The binder covers a patch of strands, loops and helix on the prolyl-tRNA editing enzyme YbaK/EbsC (Cys-tRNA(Pro) deacylase) from Actinomycetes, where hydrophobic side chains lie among several basic ones. All structures and binding outcomes here are computed, and none has been tested by experiment.

Target sequence: MTDAAETSQSAPAETRRAASDAAARGLTVEFVVRDGTGRPTNADFGGAQIVKSVVVQRGDSFVFVLTPLDGQFSWAKLRAHLGVNRLSLPDADAAYAATGYKRGTITPLGSSTAWPVIVDEGLRGQTVVVGAGSPGIGALVDADALVEAYGADTVQLTGAQTE

Starting design, an 85-residue minibinder: SIKEYRERVLDELLNVREDTQAREGVLSEEQLQRLISVLRLLERAAAESGDDPDFKREAEEIIEHARKLVEKIKREIEEAARAAQ

Predicted starting complex, target first:
């Protein structure tokens, strides 16, 4: 096997879960360790677009929302897509219970429950970096392959109209 | 309208909280002050709205939700600062 299998042998348990899930789905992922501190930049990952993975709560269920790190998605568009009047963000305990990941490390890869994934349209057609369950570790992946592997909805969430 | 104010306040609070998650739980002083400022504006709007009971009830609900979020964020900032020491 490839980098995913090797990462499983030497990585933190959370990243091993992400690697196992990707492998089970046939998703090719390269795990990369970030050197720096502070807010990450795309340059830290060879210019790949960093993806923000947000777990959003809808009643008793959750949804992963993936957008560019520096993009701010429209909560109104998300509510409209999901057909609801209200969404919230879980606190740290609820997010951990829902995903098995601590804040700052959340990712759909290897989540303890396979919640639906929504991907911002602006991420399509490029290599991106998603969370890998551990601080300082990113997962390089083709965005279109990620959408296919997770059966994700692709939605235009970022843009000019936020109301 | 009150609906527009409610949505803007909640969306601002959600934006700041989302940024906190992306920054591994660290919220800047500027972001926290922005949250507090928005909350003060909504409290003032509620106080100035007179006798509309539906508006007052919704405004109080939004304010209470916002206060809970600010408290959680403050606690997370304090815990992060303590862990960094």
């Amino acid at each position: 096997m490839t980098d995913a299998a090797e990462t499983s042998q030497s990585a933190p348990a959370e990243t091993r879960r992400a690697a196992s899930d990707a492998a089970a789905r046939g998703l090719t992922v390269e795990f990369v360790v970030r050197d720096g501190t502070g807010r990450p930049t795309n340059a830290d990952f060879g210019g790949a677009q960093i993806v923000k993975s947000v777990v959003v709560q809808r009643g008793d269920s959750f949804v992963f929302v993936l957008t560019p790190l520096d993009g701010q998605f429209s909560w109104a568009k998300l509510r409209a897509h999901l057909g609801v009047n209200r969404l919230s963000l879980p606190d740290a305990d609820a997010a951990y219970a829902a995903t098995g990941y601590k804040r700052g490390t959340i990712t759909p890869l290897g989540s303890s429950t396979a919640w639906p994934v929504i991907v911002d349209e602006g991420l399509r057609g490029q290599t991106v970096v998603v969370g890998a369950g551990s601080p300082g570790i990113g997962a390089l992946v083709d965005a279109d392959a990620l959408v296919e592997a997770y059966g994700a909805d692709t939605v235009q969430l970022t843009g000019a109209q936020t109301e | 309208s009150i609906k527009e104010y409610r949505e803007r306040v909640l969306d601002e609070l959600l934006n700041v909280r989302e940024d906190t998650q992306a920054r591994e739980g660290v919220l800047s002083e500027e972001q926290l002050q922005r949250l507090i400022s928005v909350l003060r504006l909504l409290e003032r709007a509620a106080a100035e709205s007179g006798d509309d009971p539906d508006f007052k009830r919704e405004a109080e609900e939004i304010i209470e939700h916002a206060r809970k979020l600010v408290e959680k964020i403050k606690r997370e900032i304090e815990e992060a600062a303590r862990a960094a020491q």

Binder helix 1 supplies most of the starting interface, with Asp11, Leu14 and Asn15 gathered around target Trp75, and Glu18 against target Lys52, Val54 and Phe73. The following loop reaches target Gly104, and helix 3 adds salt bridges. Each variant is made from the best design so far, the current lead, and compared with it.

If the starting design is mutated by D11F+K72H, it is predicted to bind less strongly. Binder Asp11 ordinarily rests on target Trp75 and pairs with Arg79, while binder Lys72 pairs with target Asp91. The variant has no reliable modeled placement. Losing either charge could be responsible, and the two effects cannot be separated.

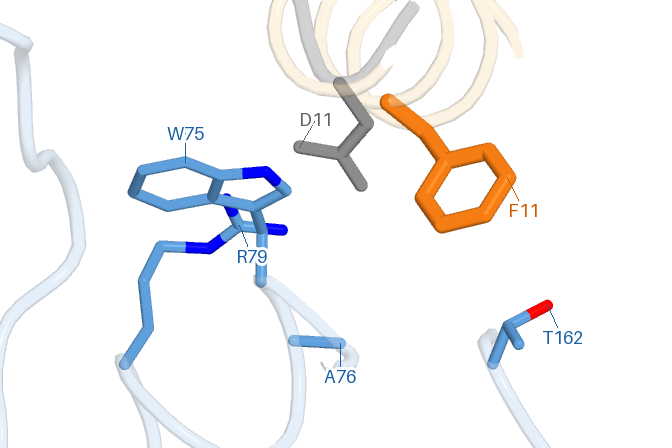
D11F is overlaid on the earlier pose near target Trp75, Ala76, Arg79 and Thr162, with the old side chain gray, the new one orange and target residues blue. In every panel, a dashed line is a polar contact in that particular model; the text counts only contacts that most of the models share.

The binder is altered by E7K+E76D, and its predicted grip loosens. Binder Glu7 only grazes target Arg79, whereas Glu76, on helix 3, forms a salt bridge with target Arg103. The new contacts are uncertain, but lysine may repel Arg79, and the shorter aspartate may struggle to reach Arg103.

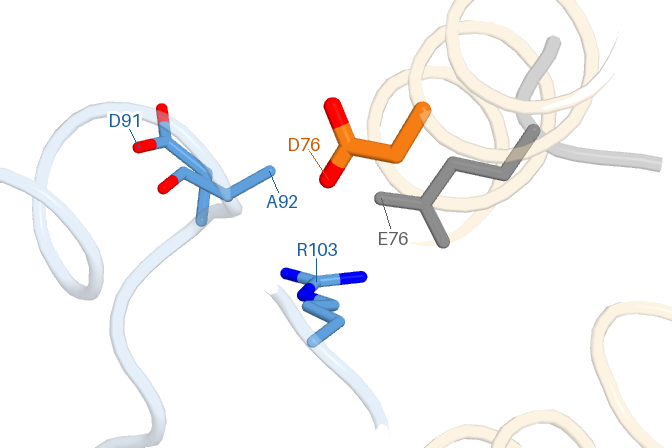
E76D is overlaid on the earlier pose beside target Asp91, Ala92 and Arg103.

The modeled interaction between the target and the L14A variant suffers. Binder Leu14 nestles against target Trp75, Ser88 and Leu89. No dependable pose emerges with alanine, whose methyl group probably leaves too much of this largely hydrophobic patch uncovered.

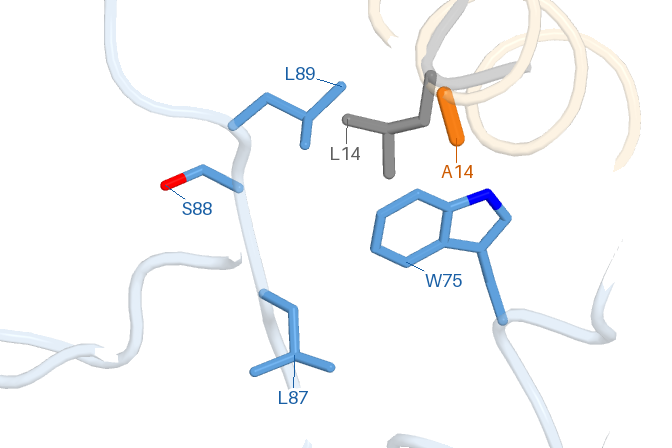
L14A is superimposed on the earlier pose among target Trp75, Leu87, Ser88 and Leu89.

Introduced into the starting design, R6D+E7W+H65Q is a setback for predicted binding. Binder Arg6 and His65 have no lasting target partner, and Glu7 only brushes target Arg79. With the variant's placement also uncertain, the contacts do not explain the loss.

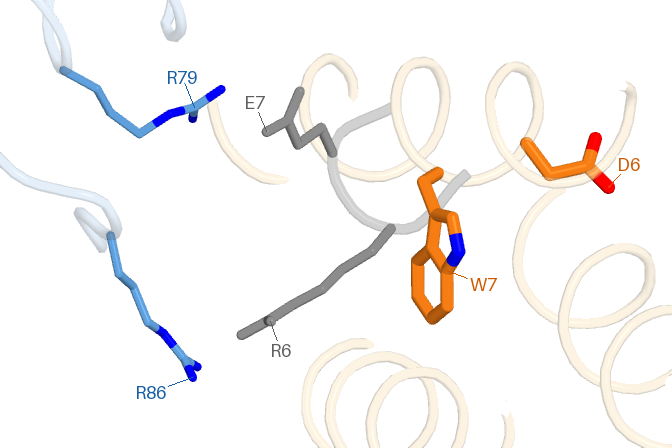
R6D+E7W is shown on the earlier pose with target Arg79 and Arg86.

In computed binding, the D11E variant underperforms the current lead. Glutamate keeps the charge that binder Asp11 offers target Arg79, yet the variant cannot be placed reliably. Charge alone therefore seems insufficient, and the extra methylene may spoil the fit beside target Trp75.

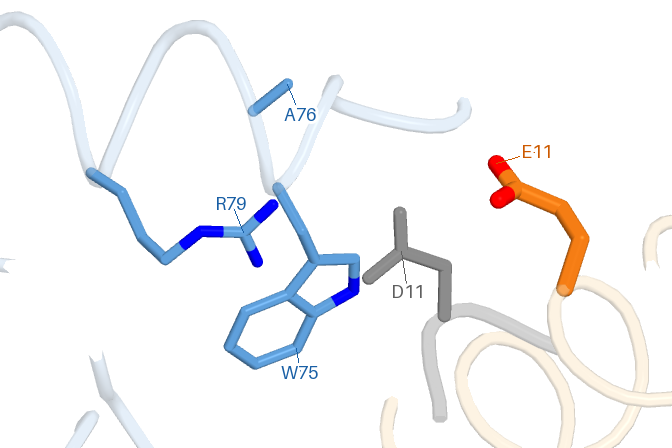
D11E is shown with target Trp75, Ala76 and Arg79.

If the binder carries R8K+D11S, it is expected to bind less strongly. Binder Arg8 has only glancing contact with target Glu163, so the likelier cause is that serine cannot replace the Asp11 salt bridge to target Arg79. The variant's pose is unresolved, and the starting design remains the current lead.

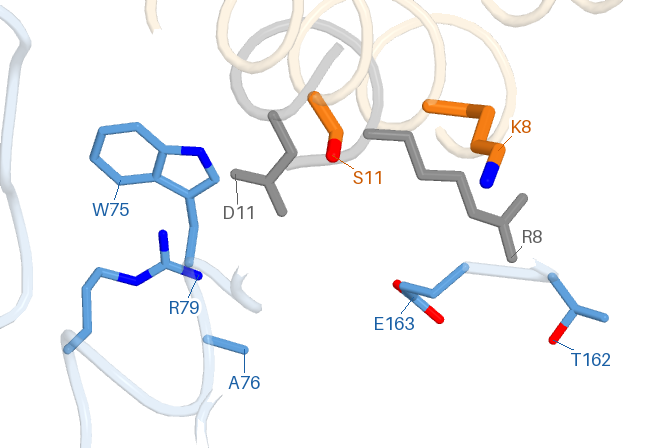
R8K+D11S is shown with target Trp75, Ala76, Arg79, Thr162 and Glu163.

The binder is altered by E18A+T20H+R57E, and its predicted grip tightens greatly. On helix 1, Ala18 keeps the contact with target Val54 but gives up those Glu18 makes with Lys52 and Phe73. Binder Asp19 now supplies the salt bridge to Lys52. Where binder Thr20 has no steady partner, His20 lies against target Arg103 and hydrogen-bonds to it through backbone and side chain. Binder Glu7 also pairs with target Arg79, and the backbone of binder Arg23 bonds to Arg103.

Position 57, on helix 3, has no steady contact before or after. A smaller residue at 18 and a new partner for Arg103 plausibly seat helix 1 better, though no single mutation can take the credit. All three are carried forward.

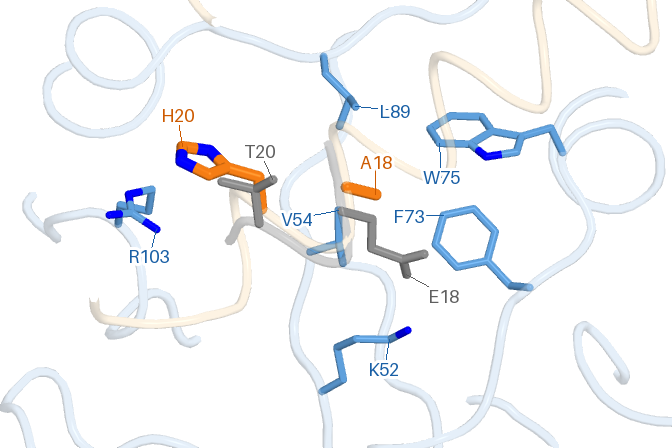
E18A+T20H is shown with target Lys52, Val54, Phe73, Trp75, Leu89 and Arg103.

The computed interaction between the target and the N15D variant is essentially unaffected. Aspartate keeps the hydrogen bond from binder position 15 to target Trp75, which may be what matters most here. Packing against target Gln72 lapses, while binder Ala18 picks up target Leu89. The current lead keeps Asn15.

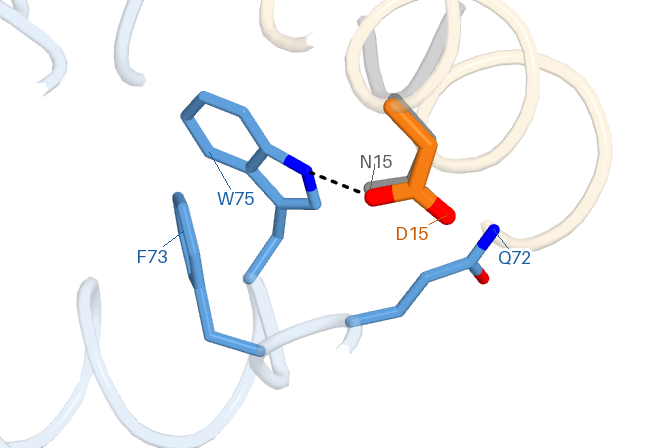
N15D is shown with target Gln72, Phe73 and Trp75.

Introduced into the current lead, R23D is about neutral for predicted binding. This binder loop position no longer puts a positive charge near target Arg39, and binder Asn15 gains a hydrogen bond to target Gln72, without evident benefit. The loop's bond to target Arg103 uses the backbone and survives, which may explain the tolerance. Arg23 stays.

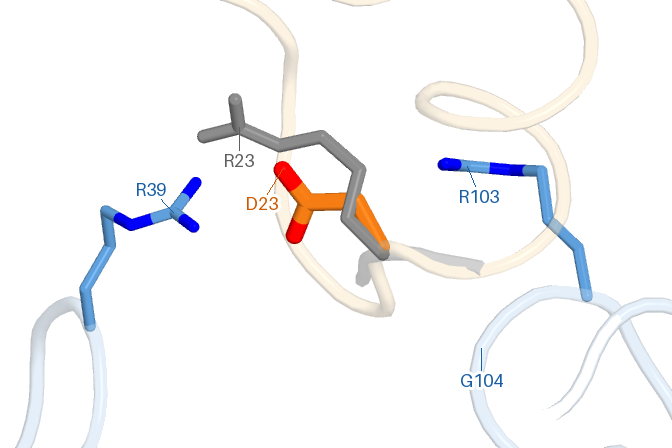
R23D is shown with target Arg39, Arg103 and Gly104.

The D11E+R23T+D54A variant falls short of the current lead in modeled binding. Binder Glu11 still lies against target Trp75 and bonds to its backbone, but neither it nor binder Glu7 pairs with target Arg79. In the binder loop, positions 23 and 25 lose their backbone bonds to target Arg103. Binder position 54 has no steady contact either way. These losses apparently outweigh gains elsewhere, including a salt bridge from binder Asp19 to target Arg39.

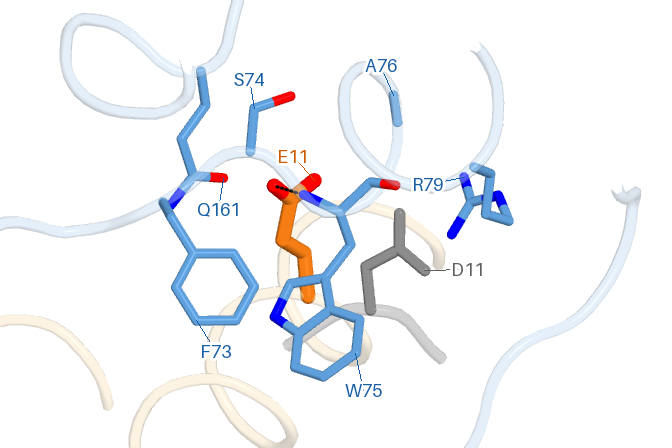
D11E is shown with target Phe73, Ser74, Trp75, Ala76, Arg79 and Gln161.

If the current lead is mutated by A18M+E24L, it is predicted to bind less strongly. Binder Met18 extends beyond target Val54 to Phe73 and Trp75, while loop position 24 trades target Gly104 and Pro135 for Lys52 and Leu69. The added hydrophobic contact does not pay, perhaps because methionine crowds helix 1 or leucine draws the loop out of place.

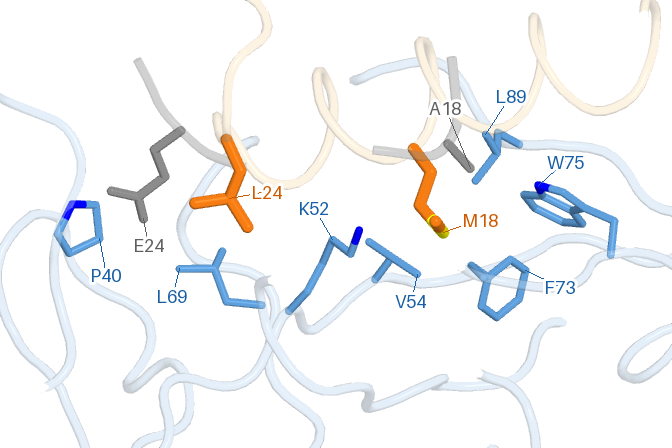
A18M+E24L is shown with the old binder laid onto the new pose, near target Lys52, Val54, Leu69, Phe73 and Trp75.

The binder is altered by E58H, which tightens its modeled grip by a large margin. Both glutamate and histidine at this helix 3 position rest against target Arg86. Elsewhere, binder Asn15 gains a hydrogen bond to target Gln72, and binder Glu7 loses its salt bridge to target Arg79. These shifts hardly explain so large a gain. The flat imidazole may pack better against arginine, or removing a charge may ease repulsion from binder Asp54 and Glu57. His58 is carried forward.

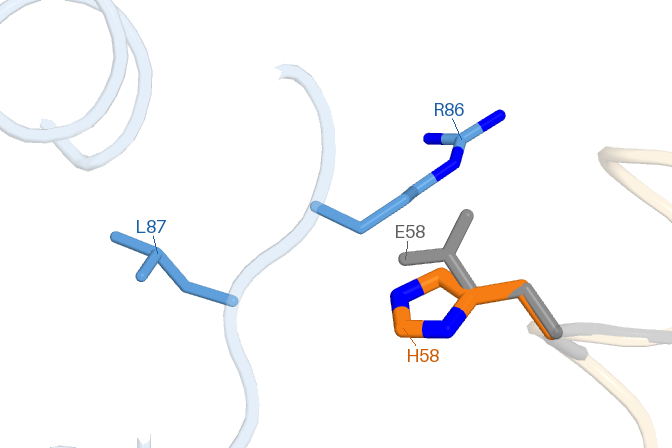
E58H is shown with target Arg86 and Leu87.

The predicted interaction between the target and the D11W variant suffers. Binder Trp11 touches both target Trp75 and Arg79 but cannot form the aspartate's salt bridge. Although binder Glu57 now pairs with target Arg86, aromatic packing appears a poor substitute for a short acid at position 11.

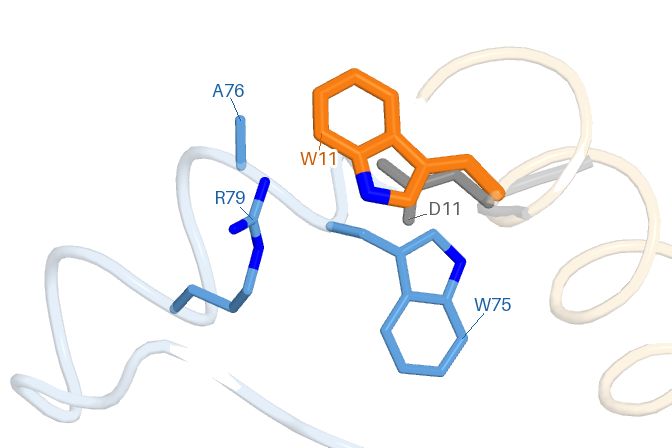
D11W is shown with target Trp75, Ala76 and Arg79.

Introduced together, E7M+N15S is an improvement for predicted binding. Binder Met7 only skims target Arg79, as the glutamate does. Binder Ser15 keeps the hydrogen bond to target Trp75 and still touches Gln72, though without bonding to it. On helix 3, the Asp54 backbone and the Glu57 side chain both engage target Arg86. A subtle reseating of the binder may account for the gain, but neither mutation is isolated. Both enter the current lead.

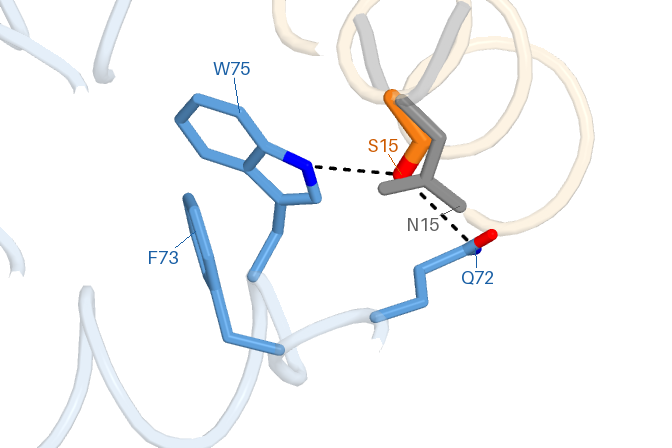
N15S is shown with target Gln72, Phe73 and Trp75.

In computed binding, the L14D+H58E+I62T variant falls far behind the current lead. Binder Asp14 stays against target Trp75 but loses Leu89, bringing a charge to a hydrophobic patch, which is probably costly. Binder Glu58 forms a salt bridge with target Arg86, yet Asp54 and Glu57 let go of that residue, and binder Thr62 lacks isoleucine's faint contact with target Leu87. The result agrees with the single mutations at 14 and 58, although each one's share is unknown.

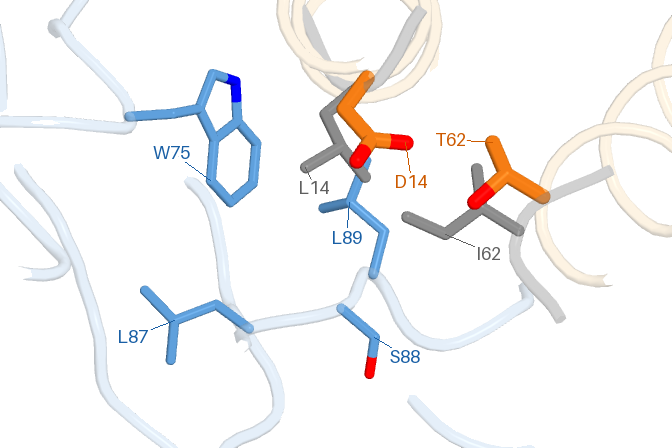
L14D+I62T is shown with target Trp75, Leu87, Ser88 and Leu89.

If the current lead takes D11F+A18V, it is expected to bind far less strongly. The binder adopts a different pose, in which neither new residue has a lasting target contact. The hold of Asp11 on target Trp75 and Arg79 is gone, as is that of Ala18 on target Val54. The missing acid and a bulkier, branched side chain at 18 may both contribute.

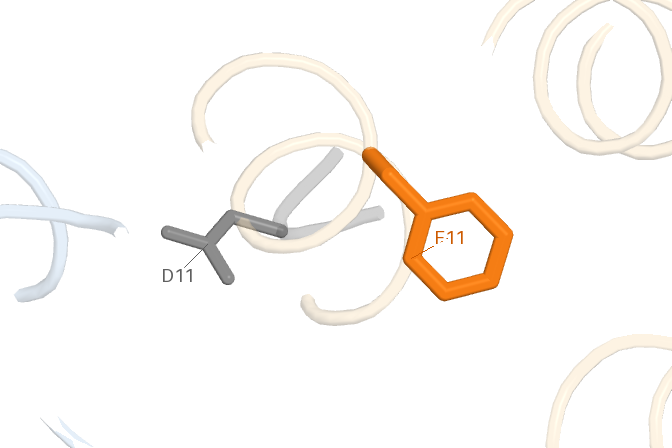
D11F is shown with the old binder laid onto the new pose and no target residue close enough to draw.

The best design overall is the start plus E7M+N15S+E18A+T20H+R57E+E58H. It has a confidently modeled interface and is predicted to bind far better than the starting design.

Final sequence: SIKEYRMRVLDELLSVRADHQAREGVLSEEQLQRLISVLRLLERAAAESGDDPDFKEHAEEIIEHARKLVEKIKREIEEAARAAQ

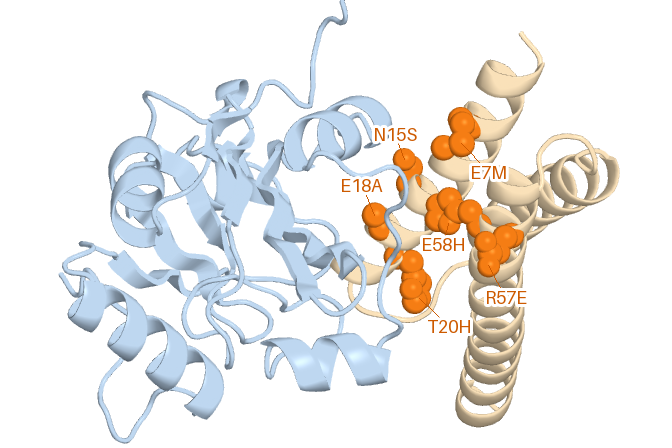
The whole final complex is shown with the target pale blue, the binder pale orange and side chains that differ from the start as orange spheres.

The predictions favor a binder whose helix 1 fits closely around target Trp75. That means a short acid, Asp11, to pair with target Arg79, and a hydrophobic Leu14 to cover Trp75 and Leu89. Position 15 suits a small hydrogen-bonding partner for Trp75, a role that serine, asparagine and aspartate all fill. Farther along, the favored combination sets a small Ala18 on target Val54, Asp19 by target Lys52 and His20 against target Arg103. Binder Gln21, never varied, contacts target Val54, Val55, Gly104 and Ile106, and the loop backbone at 23 and 25 holds Arg103. On helix 3, histidine is clearly preferred to glutamate at 58, where it meets target Arg86 alongside binder Asp54 and Glu57.

The predictions disfavor lengthening or neutralizing Asp11, and shrinking Leu14 or giving it a charge. Variants that enlarge Ala18 or disturb the loop's contacts also fare worse, though always with other mutations present. On this surface, side-chain length and well-placed charge appear to count for more than added bulk.